# Nanobody substitutions against an archaeal molybdopterin synthase subunit

The target was the sulfur carrier subunit of an archaeal molybdopterin synthase, possibly a single domain of it. Its site comprised a helix bearing charged and hydrophobic side chains, together with a neighbouring strand and loops. All structures and binding effects here were computed, and none was measured experimentally.

Target sequence: MKVRVLLFATFREVAGTSSLDVELPSGVTVIDVLERLTEIFGEGFKRLLFKEGGKLGDYVRIAVNKSYLRIPEELRRTVCDGDEIAIFPPASGG

Starting nanobody: EVQLVESGGGVVQPGGSLRLSCVASRIPVNLLSIAWYRQTPGNQRDWLATISRIGREYYADSVKGRFTVSRDNAKNTVYLQMNSLRPEDTALYYCRDDARQYWGQGTLVTVSS

Predicted structure:
Amino acid sequence: MKVRVLLFATFREVAGTSSLDVELPSGVTVIDVLERLTEIFGEGFKRLLFKEGGKLGDYVRIAVNKSYLRIPEELRRTVCDGDEIAIFPPASGG
Amino acid sequence: EVQLVESGGGVVQPGGSLRLSCVASRIPVNLLSIAWYRQTPGNQRDWLATISRIGREYYADSVKGRFTVSRDNAKNTVYLQMNSLRPEDTALYYCRDDARQYWGQGTLVTVSS
Repeated sequence: MKVRVLLFATFREVAGTSSLDVELPSGVTVIDVLERLTEIFGEGFKRLLFKEGGKLGDYVRIAVNKSYLRIPEELRRTVCDGDEIAIFPPASGG
Repeated sequence: EVQLVESGGGVVQPGGSLRLSCVASRIPVNLLSIAWYRQTPGNQRDWLATISRIGREYYADSVKGRFTVSRDNAKNTVYLQMNSLRPEDTALYYCRDDARQYWGQGTLVTVSS
């Protein structure tokens, strides 16, 4: 199945792209997609996304189909084919 | 700047096997997440399998059990072993670097009697 990932600000800069399609087996969760991104982009991206202990960084926000997830509860939400996942750094004063 | 060259395509009978190769240049293949796709005319490219930087393998349901992805770091090559081939596997096969969204030129596989 295919998931569209949108990367903003520092995530975009480290990845070298503003978006990509990620292919994964059916039945995976949001956290699985995030882990897949670290396998794609490497340690620099991983350190932006995750802090020690494998927890999502305090400043990271995630939206699925333009709706923000409650973190950490909804990181285990199953992803569907065609879903759009947006990854943001912390909201700046705006 | 990574370059990927696919090879190993050809004509096989149904039930046959082929091994496709994806040779990477300029970047060690163990630093890449490489995926295999195929395309028939007029259709989108279909994802088949991926081998990640850490060696984790992912498969589309449609090919699981018939296709195997593998990597040989010494030859800087990713392989797609395709078994039990069917006429519907006829397509142009591509390998791709997921991080850079870069496509190779493709290798043609024809499964026909």

Numbering is sequential along each chain rather than by an antibody scheme, and residues belong to the binder unless marked as the target's. Initially, CDR2 gathered around target E39, CDR3 met target R36, I40 and F41, and framework Y37 and W47 lay against target E23. Each mutant was made from, and compared with, the best design so far, called the template.

## Y58W and D98E

The predicted binding outcome for Y58W with D98E was a gain. In CDR2, W58 preserved tyrosine's packing against target L24, P25 and R36 and its hydrogen bond to target E39. In CDR3, the longer E98 kept the salt bridge to target R36, whose hydrogen-bond partner switched from S33 to T50. R53 gained a bond to the target E39 backbone. A larger ring and longer acid may have fitted better, and both were carried forward.

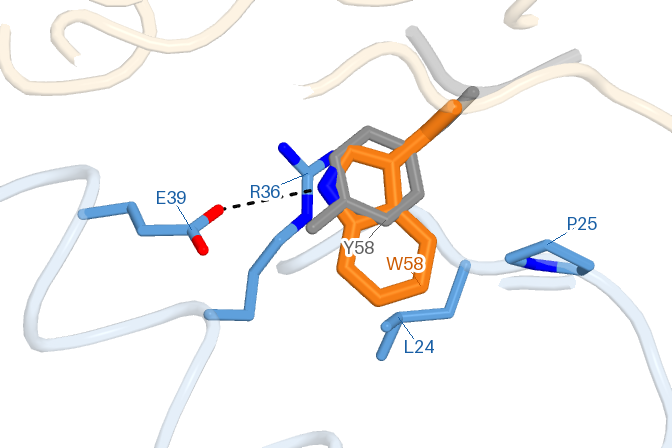
Y58W beside target L24, P25, R36 and E39, with the old side chain gray, the new one orange and target residues blue. The close-ups each come from a single predicted structure, whose polar contacts are dashed; some don't hold up in repeat predictions, and the text doesn't count them.

## R53S and E98D

The R53S/E98D mutant was expected to bind more weakly than the template. In CDR2, the short S53 still bonded to the target E39 backbone but lost arginine's bond to target I40 and packing against target E39 and G42. D98 retained the salt bridge, so lost reach at 53 was a plausible cause.

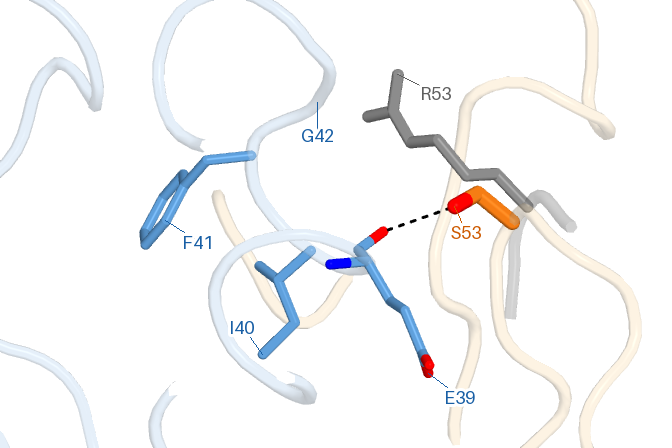
R53S with target E39, I40, F41 and G42.

## S52V and R56K

With S52V and R56K in CDR2, modelled binding appeared greatly diminished. V52 touched target E39 as serine had, but K56 held no lasting contact where arginine had formed salt bridges with target E35 and E39. R53 also lost its bonds to the target backbone, suggesting a disturbed loop.

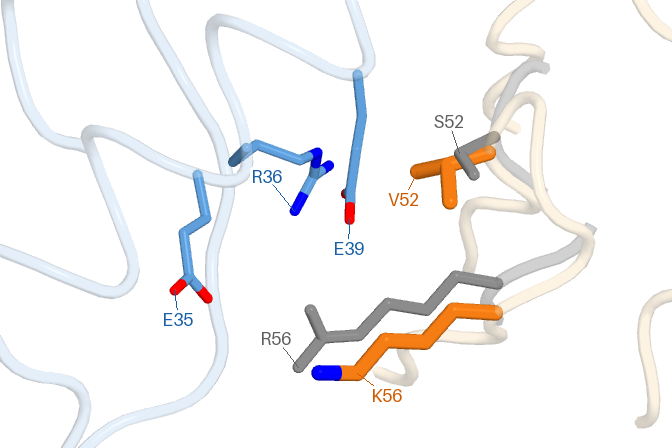
S52V and R56K with target E35, R36 and E39.

## S33L and S52Y

Under S33L and S52Y, predicted binding was far worse, and the mutant could not be placed reliably. The serines had sat against target I40 (S33, in CDR1) and target E39 (S52), perhaps with little room for bulk.

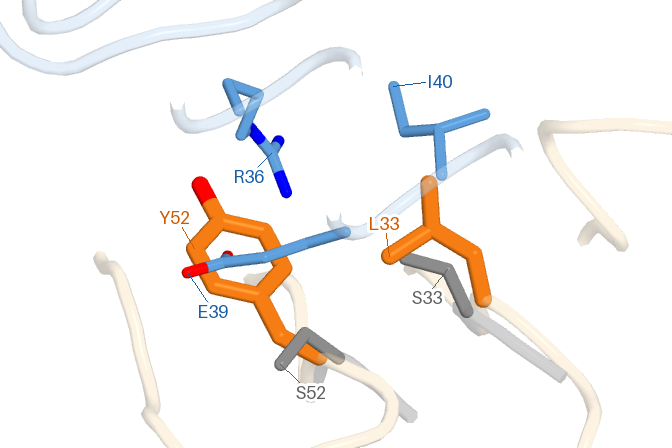
S33L and S52Y, overlaid on the template's pose, with target R36, E39 and I40.

## S52N and R53N

For S52N with R53N, the computed outcome was a large loss, leaving the binding mode uncertain. Asparagine is polar, but may have been too large for serine's place beside target E39, or too short to follow arginine toward target G42.

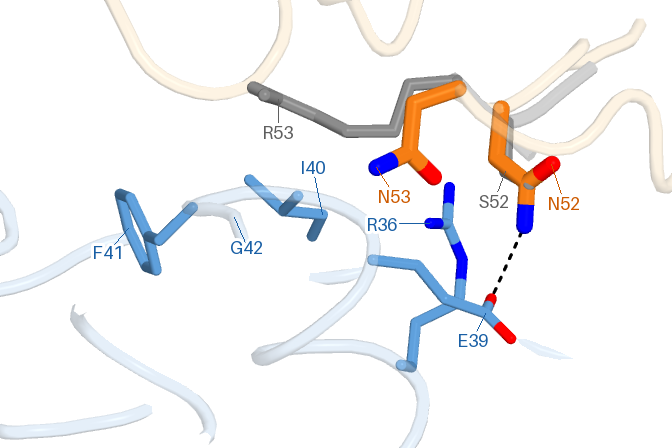
S52N and R53N with target R36, E39, I40 and G42.

## R56K and E98L

The R56K/E98L mutant was predicted to bind far more weakly, with no dependable pose. Lysine kept the charge at 56, whereas leucine could not replace the salt bridge from E98 to target R36, making it the likelier culprit.

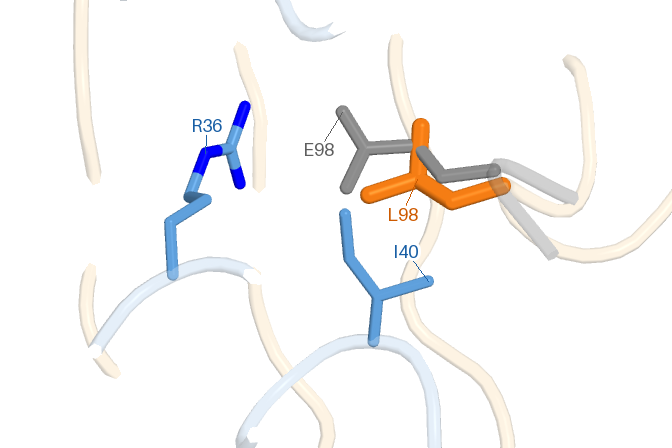
E98L, overlaid on the template's pose, with target R36 and I40.

## T50R and R53I

In the presence of T50R and R53I, predicted binding fell sharply, and no convincing complex emerged. Arginine at 50 in CDR2 would have brought a like charge to target R36, threonine's hydrogen-bond partner. Isoleucine's side chain could not donate hydrogen bonds as R53's could.

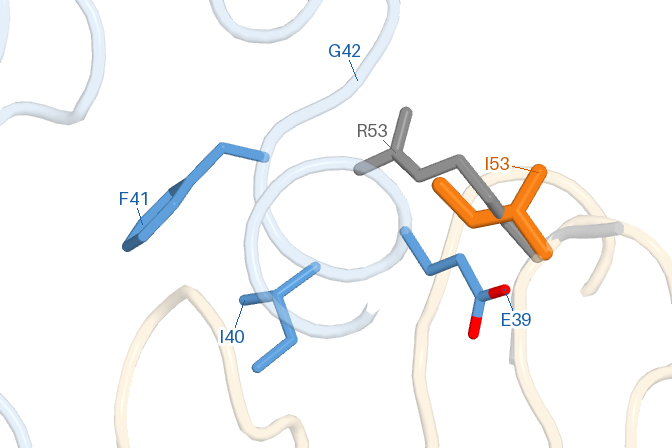
R53I, overlaid on the template's pose, with target E39, I40 and G42.

## T50S and R53Y

Under T50S and R53Y, modelled binding was better. S50 kept the hydrogen bond to target R36. Y53 still packed against target E39 and G42, but exchanged arginine's backbone bonds for bonds to the side chain and backbone of target E43. A99 also settled against target I40. Tyrosine's long, hydroxyl-tipped ring probably suited this end of the helix, and both substitutions entered the template.

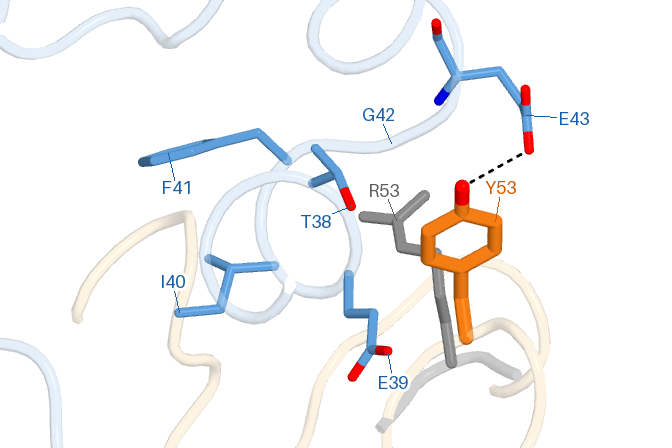
R53Y with target E39, I40, G42 and E43.

## S52Y and R56H

The predicted result of S52Y with R56H was a heavy loss, without a trustworthy pose. Tyrosine may have crowded target E39, while histidine, short and mostly neutral, was a poor stand-in for arginine's salt bridges.

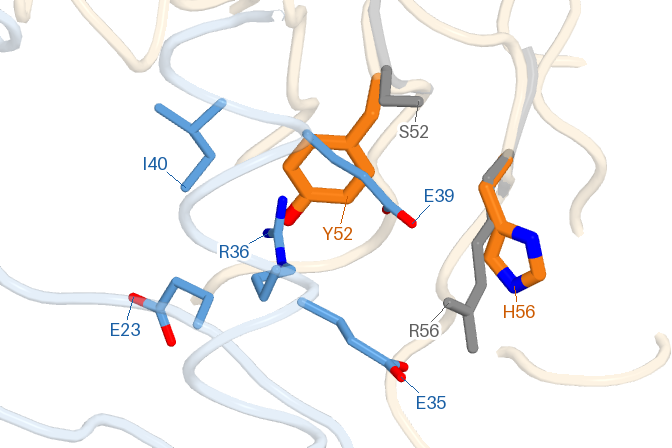
S52Y and R56H, overlaid on the template's pose, with target E35, R36 and E39.

## E98M and A99D

The E98M/A99D mutant was expected to bind much more weakly, and its placement was unresolved. Methionine removed the charge paired with target R36, and aspartate introduced one where alanine had met hydrophobic target I40 and F41. Either could have been costly.

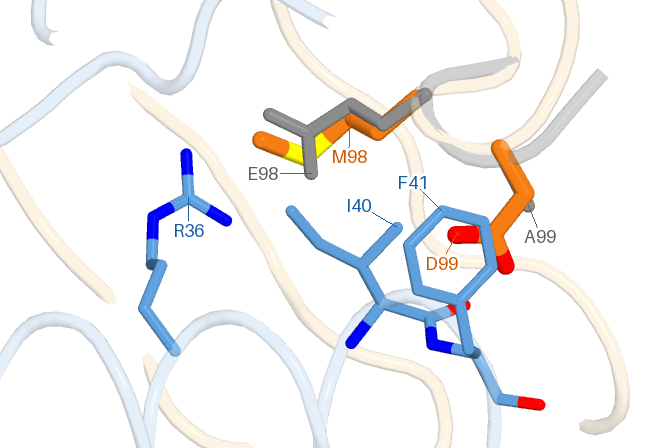
E98M and A99D, overlaid on the template's pose, with target R36, I40 and F41.

## S33T and Y53H

With S33T and Y53H, computed binding appeared greatly reduced. T33 packed against target I40 and bonded to the target E39 backbone, where serine had only grazed the helix. H53 bonded to that backbone too, but lost target G42 and E43, which probably outweighed the new contacts.

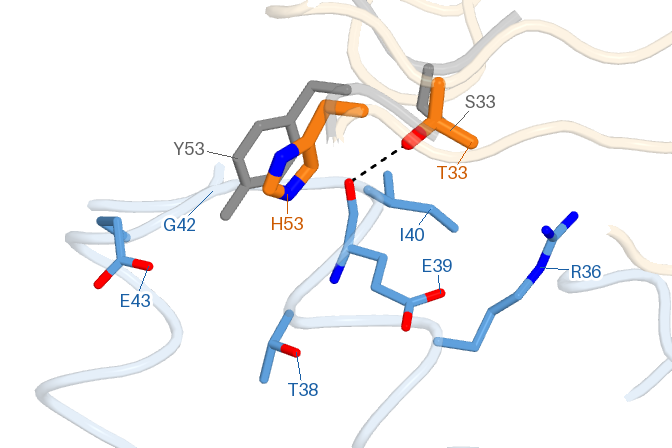
S33T and Y53H with target E39, I40, G42 and E43.

## Y53D and R56K

Under Y53D and R56K, predicted binding was worse. D53 scarcely reached the target and lost the bonds to target E43, plausibly being both too short and repelled by the glutamates. K56 rested against target E39 without arginine's salt bridges, and I54 lost its packing there.

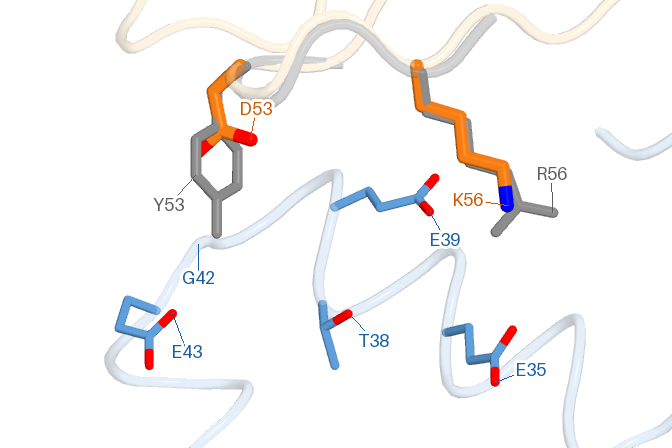
Y53D and R56K with target E35, E39, G42 and E43.

## S50P and Y59F

The modelled outcome for S50P with Y59F was a large loss, with no reliable pose. Proline removed the hydroxyl bonded to target R36 and may have distorted the binder's strand. Y59 in CDR2 had only brushed target P25.

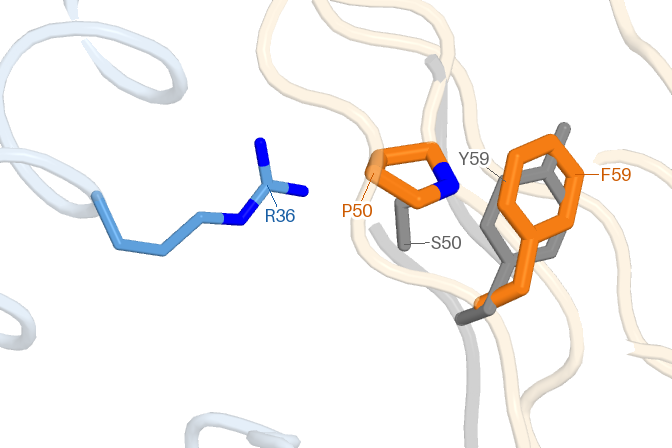
S50P and Y59F with target R36.

## Y53T and E98K

The Y53T/E98K mutant was predicted to bind far more weakly and found no well-defined position. Threonine was probably too short to reach target E43, and lysine set a positive charge opposite target R36.

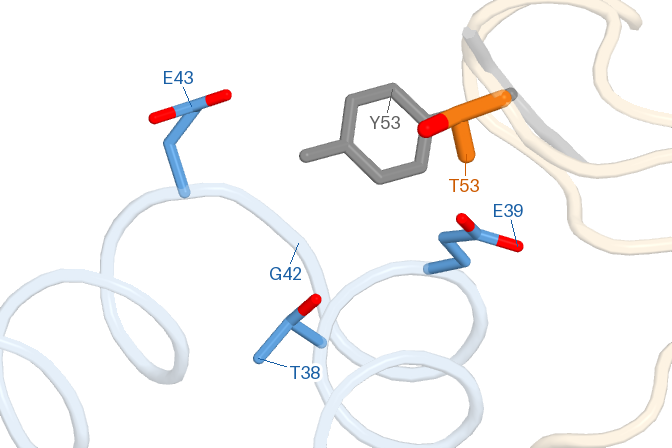
Y53T, overlaid on the template's pose, with target E39, G42 and E43.

## I54S and R56K

In the presence of I54S and R56K, predicted binding appeared enhanced. In CDR2, S54 hydrogen-bonded to target E39, which isoleucine had merely touched, and S52 gained a bond to it too. K56 formed a salt bridge with target E39, though not target E35. W58 traded its bond to target E39 for packing, and Y53 lost its backbone bond to target E43. Lysine had earlier appeared only in losing pairs, so its effect may have depended on its neighbours. Both substitutions were carried forward.

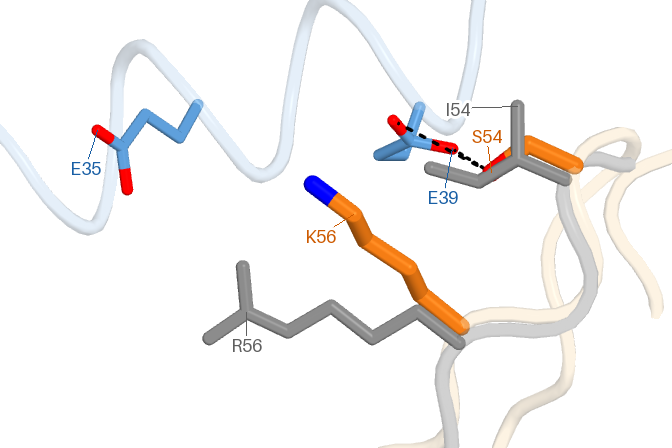
I54S and R56K with target E35 and E39.

## S52V and A99P

Under S52V and A99P, computed binding was much worse, and no credible pose remained. Valine lacked serine's hydroxyl for target E39, while proline may have bent CDR3 away from target I40 and F41.

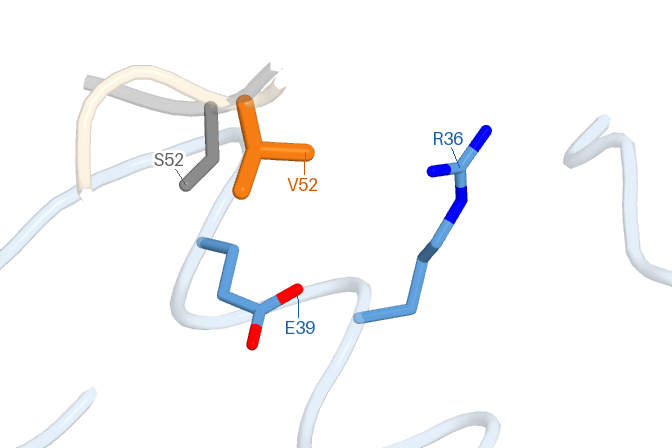
S52V with target R36 and E39.

## S54N and A99W

For S54N with A99W, the predicted outcome was a steep loss. N54 hardly touched target E39, forfeiting serine's hydrogen bond. W99 kept target F41 and bonded to the target A15 backbone, but neither it nor S33 packed against target I40 any longer. New bonds from S33 and W58 to target E39 apparently did not compensate.

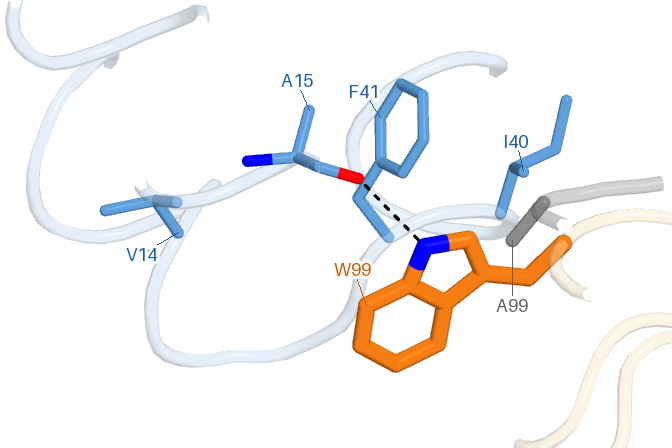
A99W with target V14, A15, I40 and F41.

## S54I and Y59L

The S54I/Y59L mutant was expected to bind more weakly than the template. Restoring isoleucine removed the bonds from both S54 and S52 to target E39, although W58 regained its own. L59 stayed as peripheral as tyrosine, pointing to position 54 as the likelier cause.

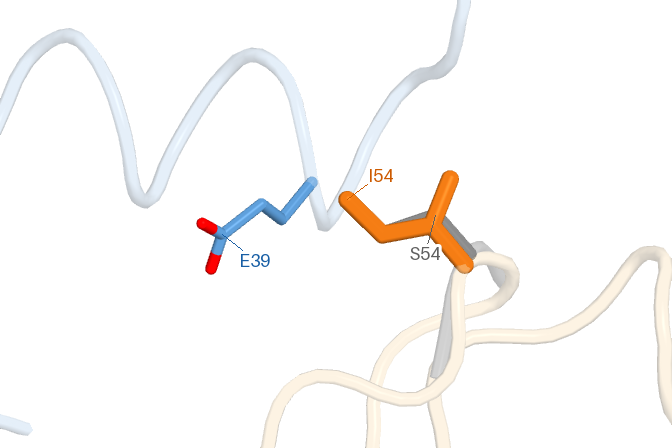
S54I with target E39.

## What the target wants from a binder

The best design was the I54S/R56K mutant, which also carried T50S, R53Y, Y58W and D98E. It had a confidently modelled interface and was predicted to bind far better than the starting nanobody.

Final sequence: EVQLVESGGGVVQPGGSLRLSCVASRIPVNLLSIAWYRQTPGNQRDWLASISYSGKEWYADSVKGRFTVSRDNAKNTVYLQMNSLRPEDTALYYCRDEARQYWGQGTLVTVSS

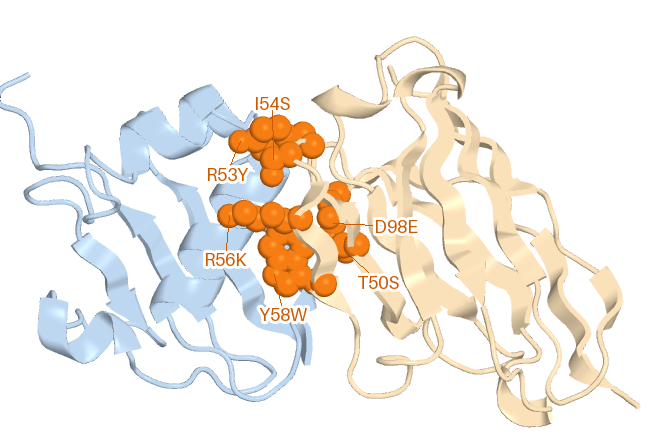
The final complex, with the target pale blue, the binder pale orange and side chains that differ from the start as orange spheres.

Because substitutions came in pairs, individual preferences remained inferences. The predictions favored surrounding target E39 with small hydroxyls at 52 and 54, a positive side chain at 56 and tryptophan at 58, with tyrosine at 53 reaching target E43. Target R36 was best served by an acid at 98 and a small hydroxyl at 50. Serine at 33 and alanine at 99 suited target I40, the alanine also meeting target F41, while the untested framework residues Y37 and W47 covered target E23 to P25.

The predictions argued against enlarging 33 or 52, shortening 53, removing the acid at 98, placing arginine or proline at 50, and putting aspartate, proline or tryptophan at 99.